Side-chain changes in a minibinder directed at a reductase

The target was a reductase, or possibly a single domain of one, with this sequence: MISKYKKDYEKTVMGYLSYLPDFKNIKNLQEEMKLYTSDSNQFEVLIYQQDGNARGIVGIQEEKDFIIIRYLSLDPTMRDEKTKQLVMNDLKHLYTDKMITALPNWASLLNYLKENKTDE

Its binding site combined strands, loops and a helix. The strands presented Gln61, Phe66, Ile68 and the stretch from Met99 to Ala102. A loop carrying Leu103 and Pro104 led into the helix, which contributed Ala107, Leu110, Asn111 and Leu113 and was followed by the polar residues Lys114, Glu115 and Asn116.

The starting design was a helical minibinder of 69 residues: MSVEEIIARILLNQAGEKFSKKLYKKLKPIIEKAIKENGRPKTYDDILDFHVENSMELYELAKEILKNN

Backbone model:
Amino acid sequence: MISKYKKDYEKTVMGYLSYLPDFKNIKNLQEEMKLYTSDSNQFEVLIYQQDGNARGIVGIQEEKDFIIIRYLSLDPTMRDEKTKQLVMNDLKHLYTDKMITALPNWASLLNYLKENKTDE
Amino acid sequence: MSVEEIIARILLNQAGEKFSKKLYKKLKPIIEKAIKENGRPKTYDDILDFHVENSMELYELAKEILKNN
């Protein structure tokens, strides 16, 4: 299950961001958290949960007609193809009316959105 | 929105730039060249494949174009 950020998840989100190279710098991490605590803007962090437990985060930038995946950070033990597929399925259900795209570094995640690939 | 504009917005985002018609005009030629070489994507899945295949190379070119301004 994937859901939008809530204040209760602040420390959890900071923890998952710290796995990402750009956010090992505390100033970068603090600036990123400001995006998610400010009112309405294009940037959202989404919480990925399994069985009521947070297992990762997805950073996105929302545009009118599409979203851009900015990062994915999962628990170290859950960075497998199956979990990535589940995350992308949930993201597709949350944004059914938008094209889902990604920054170049995350573009491989888009392979999980193709309806015909899982049917092979 | 066109494939060219979608790709340009992604490239500018990665580069930390806001979208503008001026910046789009600078990037459009390299995106159009890649489309010509790979075939114009026609479906959602084609656009995703194009982006997966080409986005890192396009970003490296975009950085050079943006750096020169």

Its first helix faced the target's Gln61, Phe66, Ile68 and Leu103, while its third helix lay against the segment from Met99 to Lys114. All structures and binding outcomes described here came from computation, and none was measured. Each mutant carried one change to the binder and was compared with the running best from which it was made.

The V52L mutant was a far poorer predicted binder than the starting design. Val52, in the binder's third helix, had rested against the target's Leu110, whereas with leucine the complex could not be modelled with confidence. Leucine is also hydrophobic but reaches farther and branches differently, so its shape may have been unsuitable.

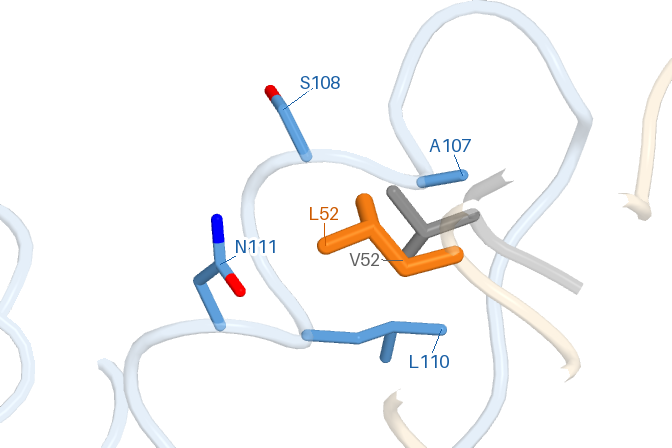
V52L near the target's Ala107, Leu110 and Asn111, with the old side chain in gray, the new one in orange and target residues in blue. Dashes in these pictures mark polar contacts in a single prediction; some don't hold up in repeat predictions, and the text doesn't count them.

R9A, in the first helix, underperformed the starting design in silico by a wide margin. Arg9 had lain against the target's Phe66, and the alanine mutant had no reliable placement on the target. Arginine can cover an aromatic ring with its long chain and flat guanidinium group, and a methyl group probably could not replace that surface.

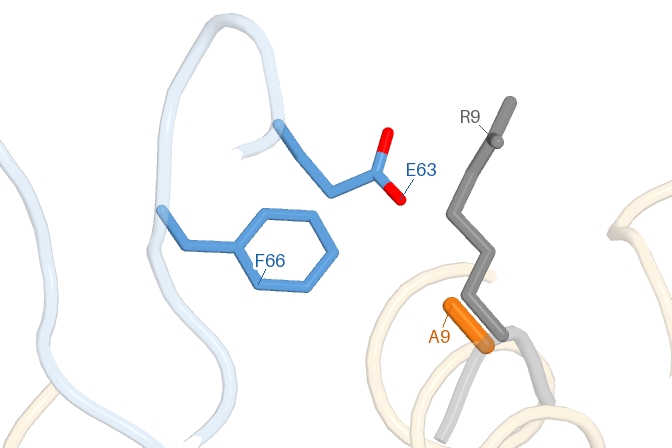
R9A, with the mutant laid onto the earlier design's pose, beside the target's Glu63 and Phe66.

D45W gave a poorer predicted binder than the starting design. Asp45, in the third helix, had touched the target's Lys114, but the arrangement of the tryptophan mutant was uncertain. A bulky indole may have been hard to accommodate at this polar edge, although there were no dependable contacts to confirm it.

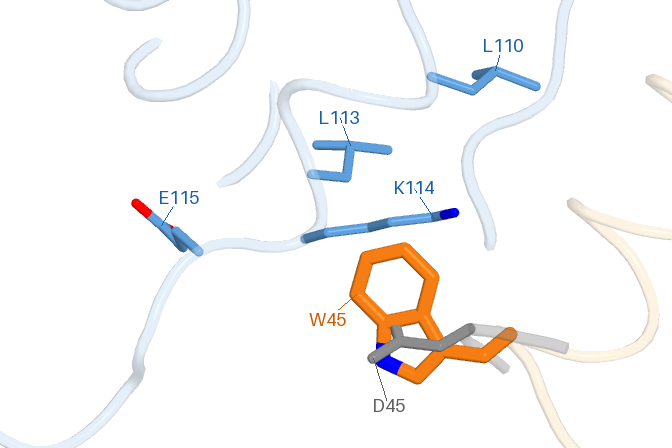
D45W and the target's Leu110, Leu113, Lys114 and Glu115.

The I47F mutant greatly outperformed the starting design in silico and became the running best. At this third-helix position, both isoleucine and phenylalanine lay against the target's Met99, so no new partner explained the gain. Aromatic rings associate favorably with the polarizable sulfur of methionine, and the broader side chain plausibly made a better version of the same contact.

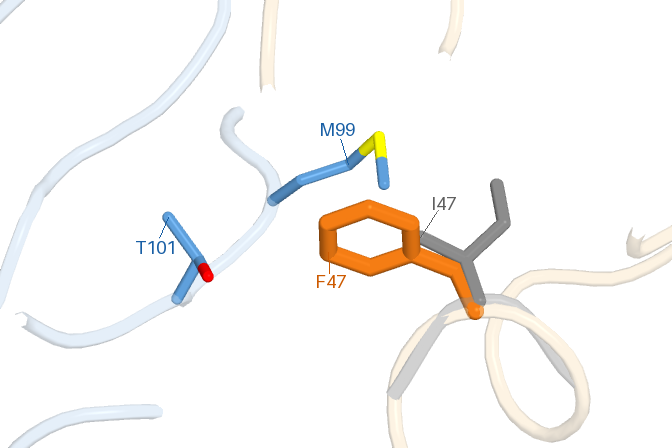
I47F beside the target's Met99 and Thr101.

Y44I, made on the Phe47 design, was a poorer predicted binder. The binder's Tyr44 had contacted the target's Met99 and formed a hydrogen bond to the backbone of Ile100. Isoleucine kept the first interaction but lost the second, which suggested that the tyrosine hydroxyl helped to fix the third helix against the strand. The binder's Ile10 and His51 also parted from the target's Ile68 and Leu110, respectively.

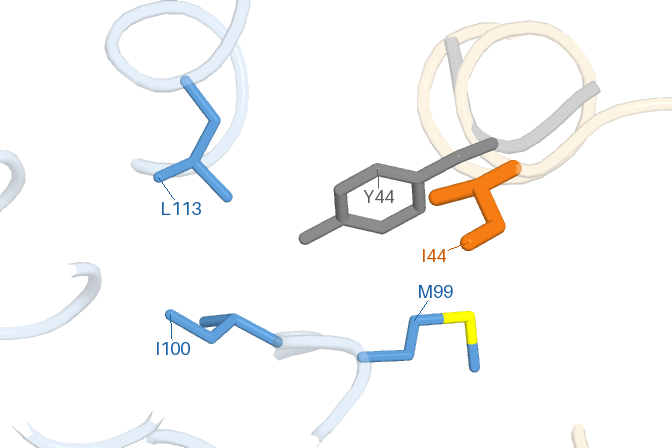
Y44I with the target's Met99, Ile100 and Leu113.

With V52E, the binder heavily underperformed the running best in silico. In the Phe47 design, Val52 sat against the target's Asn111, whereas glutamate only grazed Ala107, Ser108 and Asn111. A compact nonpolar contact had apparently been exchanged for a charge that found no partner on the target helix.

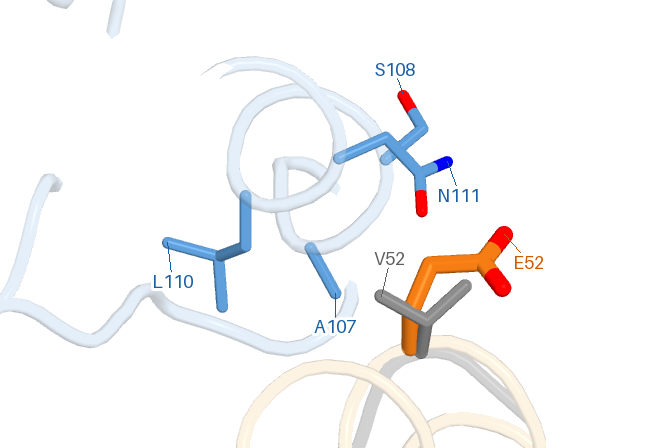
V52E facing the target's Ala107, Ser108, Leu110 and Asn111.

V52A also produced a far poorer predicted binder. In place of valine's contact with the target's Asn111, alanine scarcely reached that residue or Ala107. Taken with the leucine and glutamate mutants, this implied a closely fitted position, where a nonpolar side chain could be either too long or too short.

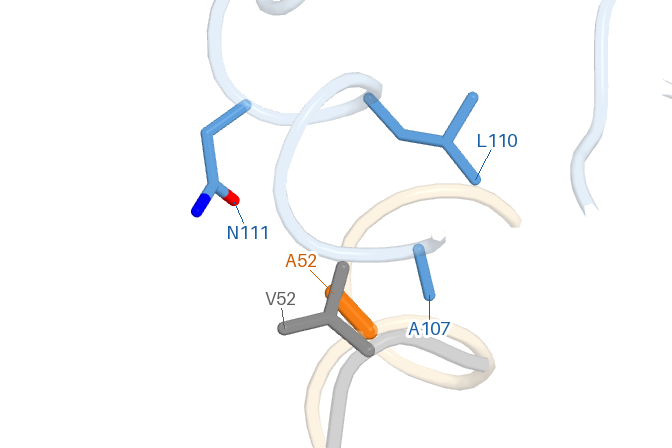
V52A near the target's Ala107, Leu110 and Asn111.

The L48I mutant was a far better predicted binder, and this change was carried forward with I47F. From the third helix, Leu48 had contacted the target's Leu110 and Leu113, while isoleucine met Leu110, Asn111 and Lys114. Along the same binder helix, Asp45 gained contact with the target's Lys114, and His51 and Val52 with Ala107, although His51 left Leu110 and Tyr59 left Pro104. Since the two side chains are isomers, the likely cause was shape, with a branch nearer the backbone letting the helix settle differently.

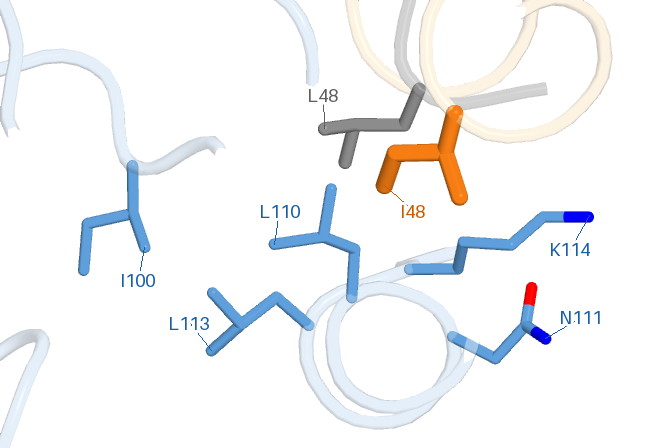
L48I among the target's Ile100, Leu110, Asn111, Leu113 and Lys114.

I10W markedly underperformed this running best in silico. Ile10, in the first helix, had touched the target's Thr101, Leu103 and Pro104. Tryptophan retained Thr101 and Pro104, but neither it nor the binder's Asn13 remained against Leu103. The large, rigid ring may have held this part of the helix away from the target loop.

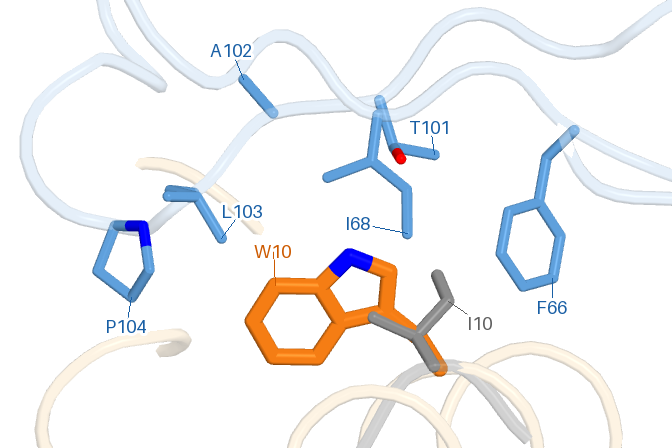
I10W, with the old binder laid onto the new pose, near the target's Ile68, Thr101, Leu103 and Pro104.

F47W left predicted binding about the same, and phenylalanine was retained. By this stage Phe47 contacted the target's Thr101 as well as Met99, and tryptophan kept both while extending to Leu110. The binder's Asp45 gained a hydrogen bond to the target's Asn116, but Ile6 and Ile10 of the first helix lost their respective contacts with Met99 and Pro104. Either aromatic ring appeared to suit the methionine surface.

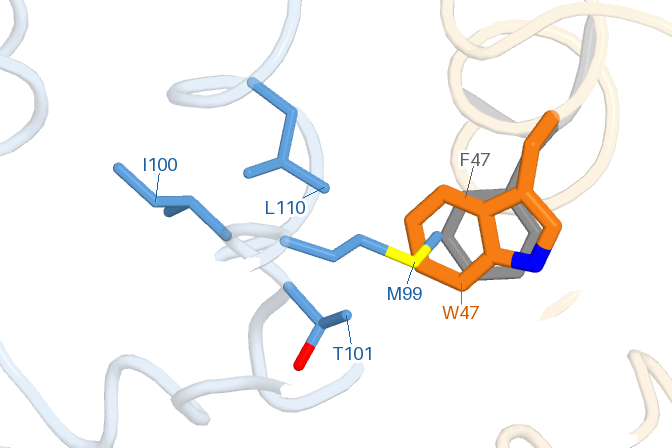
F47W beside the target's Met99, Ile100, Thr101 and Leu110.

The L11Y mutant performed on a par with the running best in silico and was not kept. Leu11, in the first helix, had only brushed the target's Pro104. Tyrosine made fuller contact, as aromatic rings often do with proline, but the binder's Ile10 lost its own contact there. Even with the binder's Tyr59 returning to Pro104, the effect seemed to be a redistribution around one target residue.

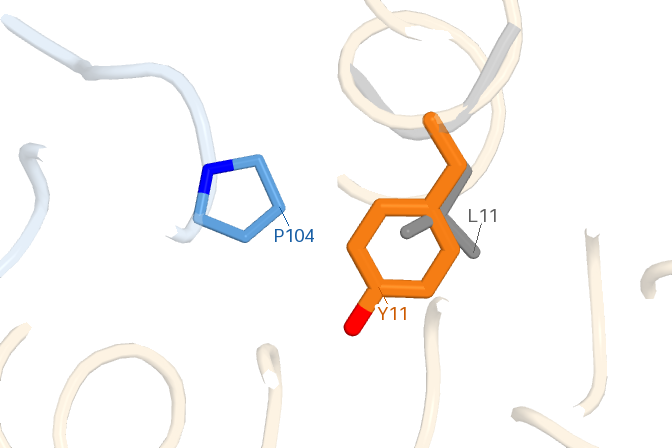
L11Y next to the target's Pro104.

N13A yielded a better predicted binder and joined I47F and L48I in the running best. Asn13, in the first helix, had formed a hydrogen bond with the target's Gln61 and lain against Ile68 and Leu103, all of which alanine hardly reached. Elsewhere, however, the binder's Ile6 met the target's Phe66, and Arg9 formed a salt bridge with the target's Glu63. Removing a polar amide from largely nonpolar surroundings may have lowered the cost of shedding water, or allowed the helix to seat more favorably.

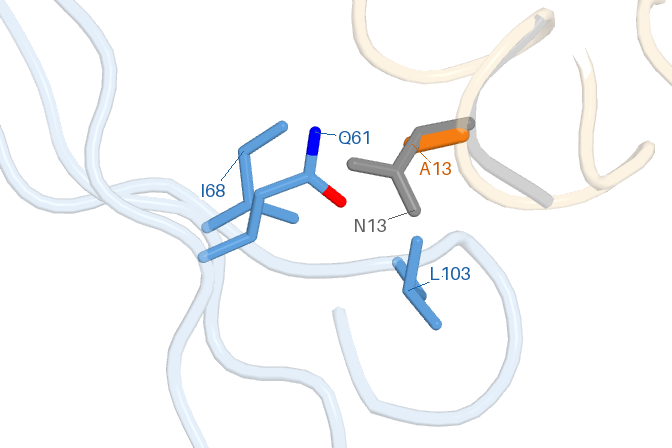
N13A with the target's Gln61, Ile68 and Leu103.

D45V made no appreciable difference to predicted binding, so aspartate stayed. In the running best, Asp45 touched the target's Lys114 and Glu115 and formed hydrogen bonds to the backbone of Glu115 and Asn116, but it also placed its negative charge near that of Glu115. Valine kept only the Lys114 contact, and the binder's Ile48 lost the target's Asn111. Relief of the repulsion may have offset these losses.

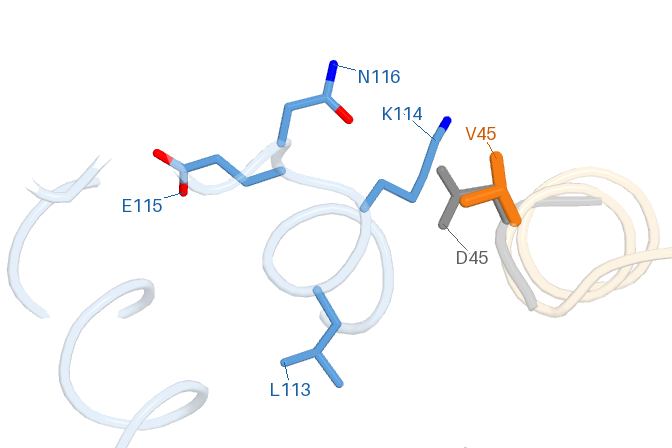
D45V near the target's Leu113, Lys114, Glu115 and Asn116.

The D49K mutant roughly matched the running best in silico and was not carried forward. Asp49, in the third helix, had formed a salt bridge with the target's Lys114, whereas lysine found no lasting partner. Salt bridges exposed to water often contribute little, which could explain why even a reversal of charge was tolerated.

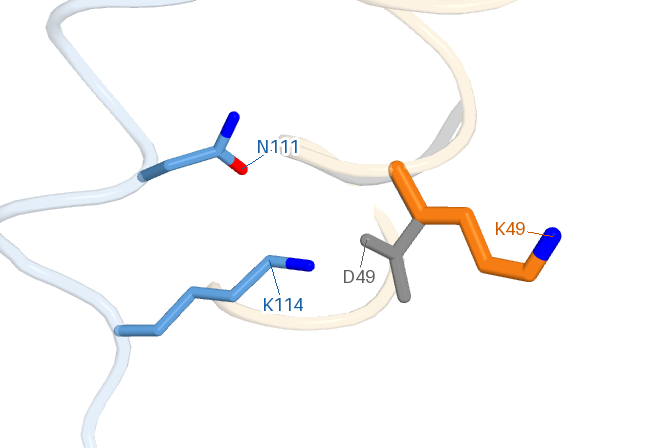
D49K and the target's Asn111 and Lys114.

H51Y was neither a better nor a poorer predicted binder, and histidine remained. Both side chains reached from the third helix to touch the target's Ala107 and form a hydrogen bond with the backbone of Ala102. Tyrosine added packing against Ala102 and Leu110, while the binder's Ile48 gained the target's Leu113, Ile10 shifted from Pro104 to Leu103, and Asp45 lost part of its hold on Glu115 and Asn116. The shared hydrogen bond may have mattered more than ring size.

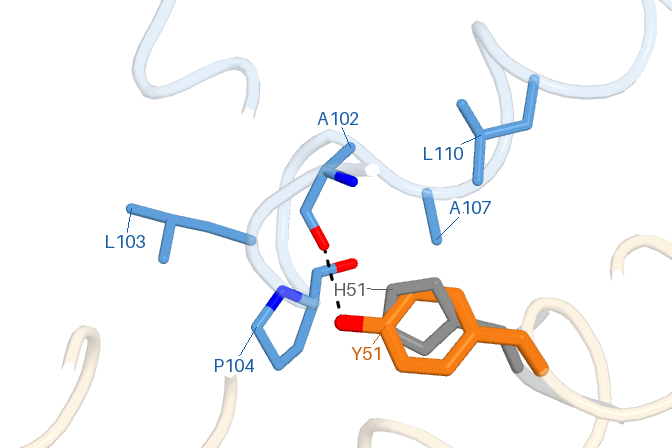
H51Y among the target's Ala102, Pro104, Ala107 and Leu110.

With A13L, predicted binding stayed level, and the running best was unchanged. Where alanine had made only glancing contacts, leucine lay against the target's Phe43, Gln61, Ile68, Arg70 and Leu103. The binder's Tyr44 also gained packing against the target's Ile100, and Ile10 traded Pro104 for Leu103. There was evidently room at position 13, so the earlier gain from alanine probably reflected removal of the amide more than small size.

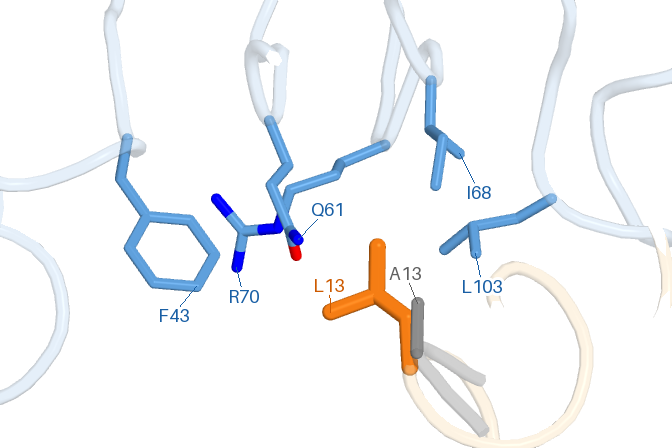
A13L with the target's Phe43, Gln61, Ile68, Arg70 and Leu103.

The I10V mutant was a comparable predicted binder and did not replace the running best. Ile10 had contacted the target's Ile68, Thr101 and Pro104, while valine met Ile68 and Leu103, and the binder's His51 lost the target's Ala107. In contrast to tryptophan, a slightly smaller branched side chain seemed to fit this hydrophobic patch adequately.

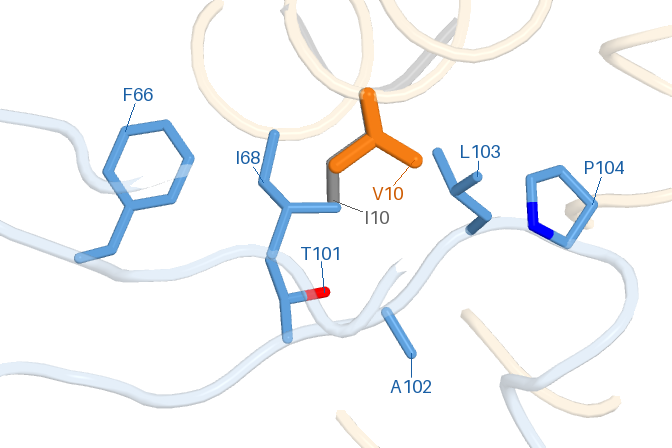
I10V near the target's Ile68, Thr101, Leu103 and Pro104.

D45Y performed much like the running best in silico and was not adopted. Tyrosine kept the contact with the target's Lys114 and replaced aspartate's backbone hydrogen bonds with one to Leu113. The binder's Ile10, Ile48 and His51 lost contact with the target's Pro104, Asn111 and Ala107, respectively. Because this ring was tolerated, the earlier tryptophan result may have reflected either the larger indole or the different design in which it was tested.

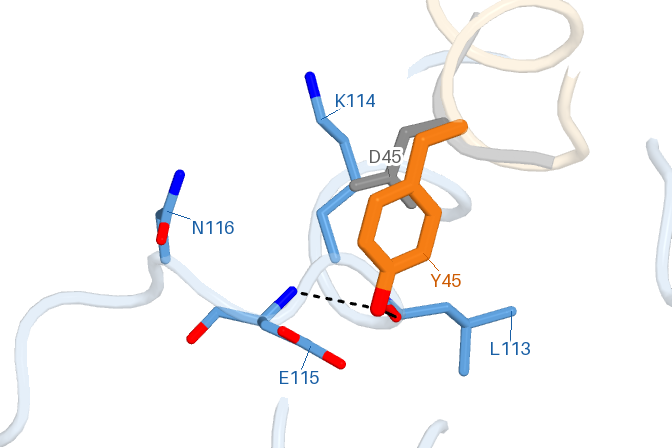
D45Y beside the target's Leu113, Lys114, Glu115 and Asn116.

The best design overall combined I47F, L48I and N13A. It was a far better predicted binder than the starting design, and its interface was modelled with confidence. Its sequence was: MSVEEIIARILLAQAGEKFSKKLYKKLKPIIEKAIKENGRPKTYDDFIDFHVENSMELYELAKEILKNN

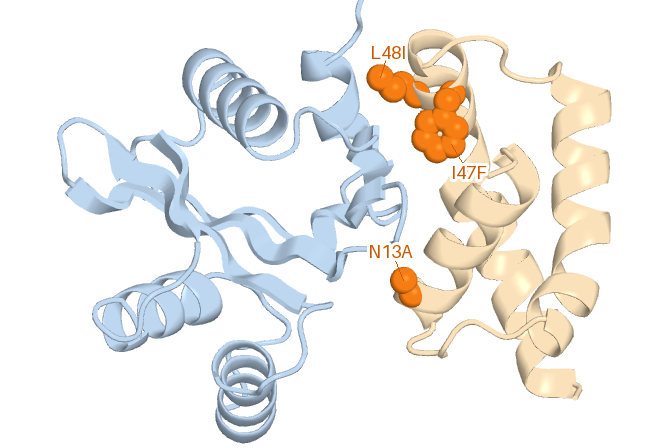
The whole final complex, with the target in pale blue, the binder in pale orange and the side chains changed by N13A, I47F and L48I as orange spheres.

Against this target, the predictions favored a third helix with closely fitted nonpolar side chains: an aromatic ring at binder position 47 over the target's Met99, isoleucine rather than leucine at 48 against Leu110 and Asn111, and valine at 52 beside Ala107. They also favored tyrosine at 44, with its hydrogen bond to the target strand, and accepted histidine or tyrosine at 51, both of which bonded to that strand. In the first helix, they favored arginine at 9 beside the target's Phe66 and Glu63, isoleucine or valine at 10 near Ile68, and alanine or leucine at 13.

The changes to avoid, by the same predictions, were leucine, alanine or glutamate at 52, alanine at 9, isoleucine at 44, and tryptophan at 10 or, less certainly, at 45. Binder positions 11, 45 and 49 otherwise tolerated the changes tried. Added contacts alone did not ensure a better predicted binder, and the largest gains came from reshaping hydrophobic side chains that already lay against the target.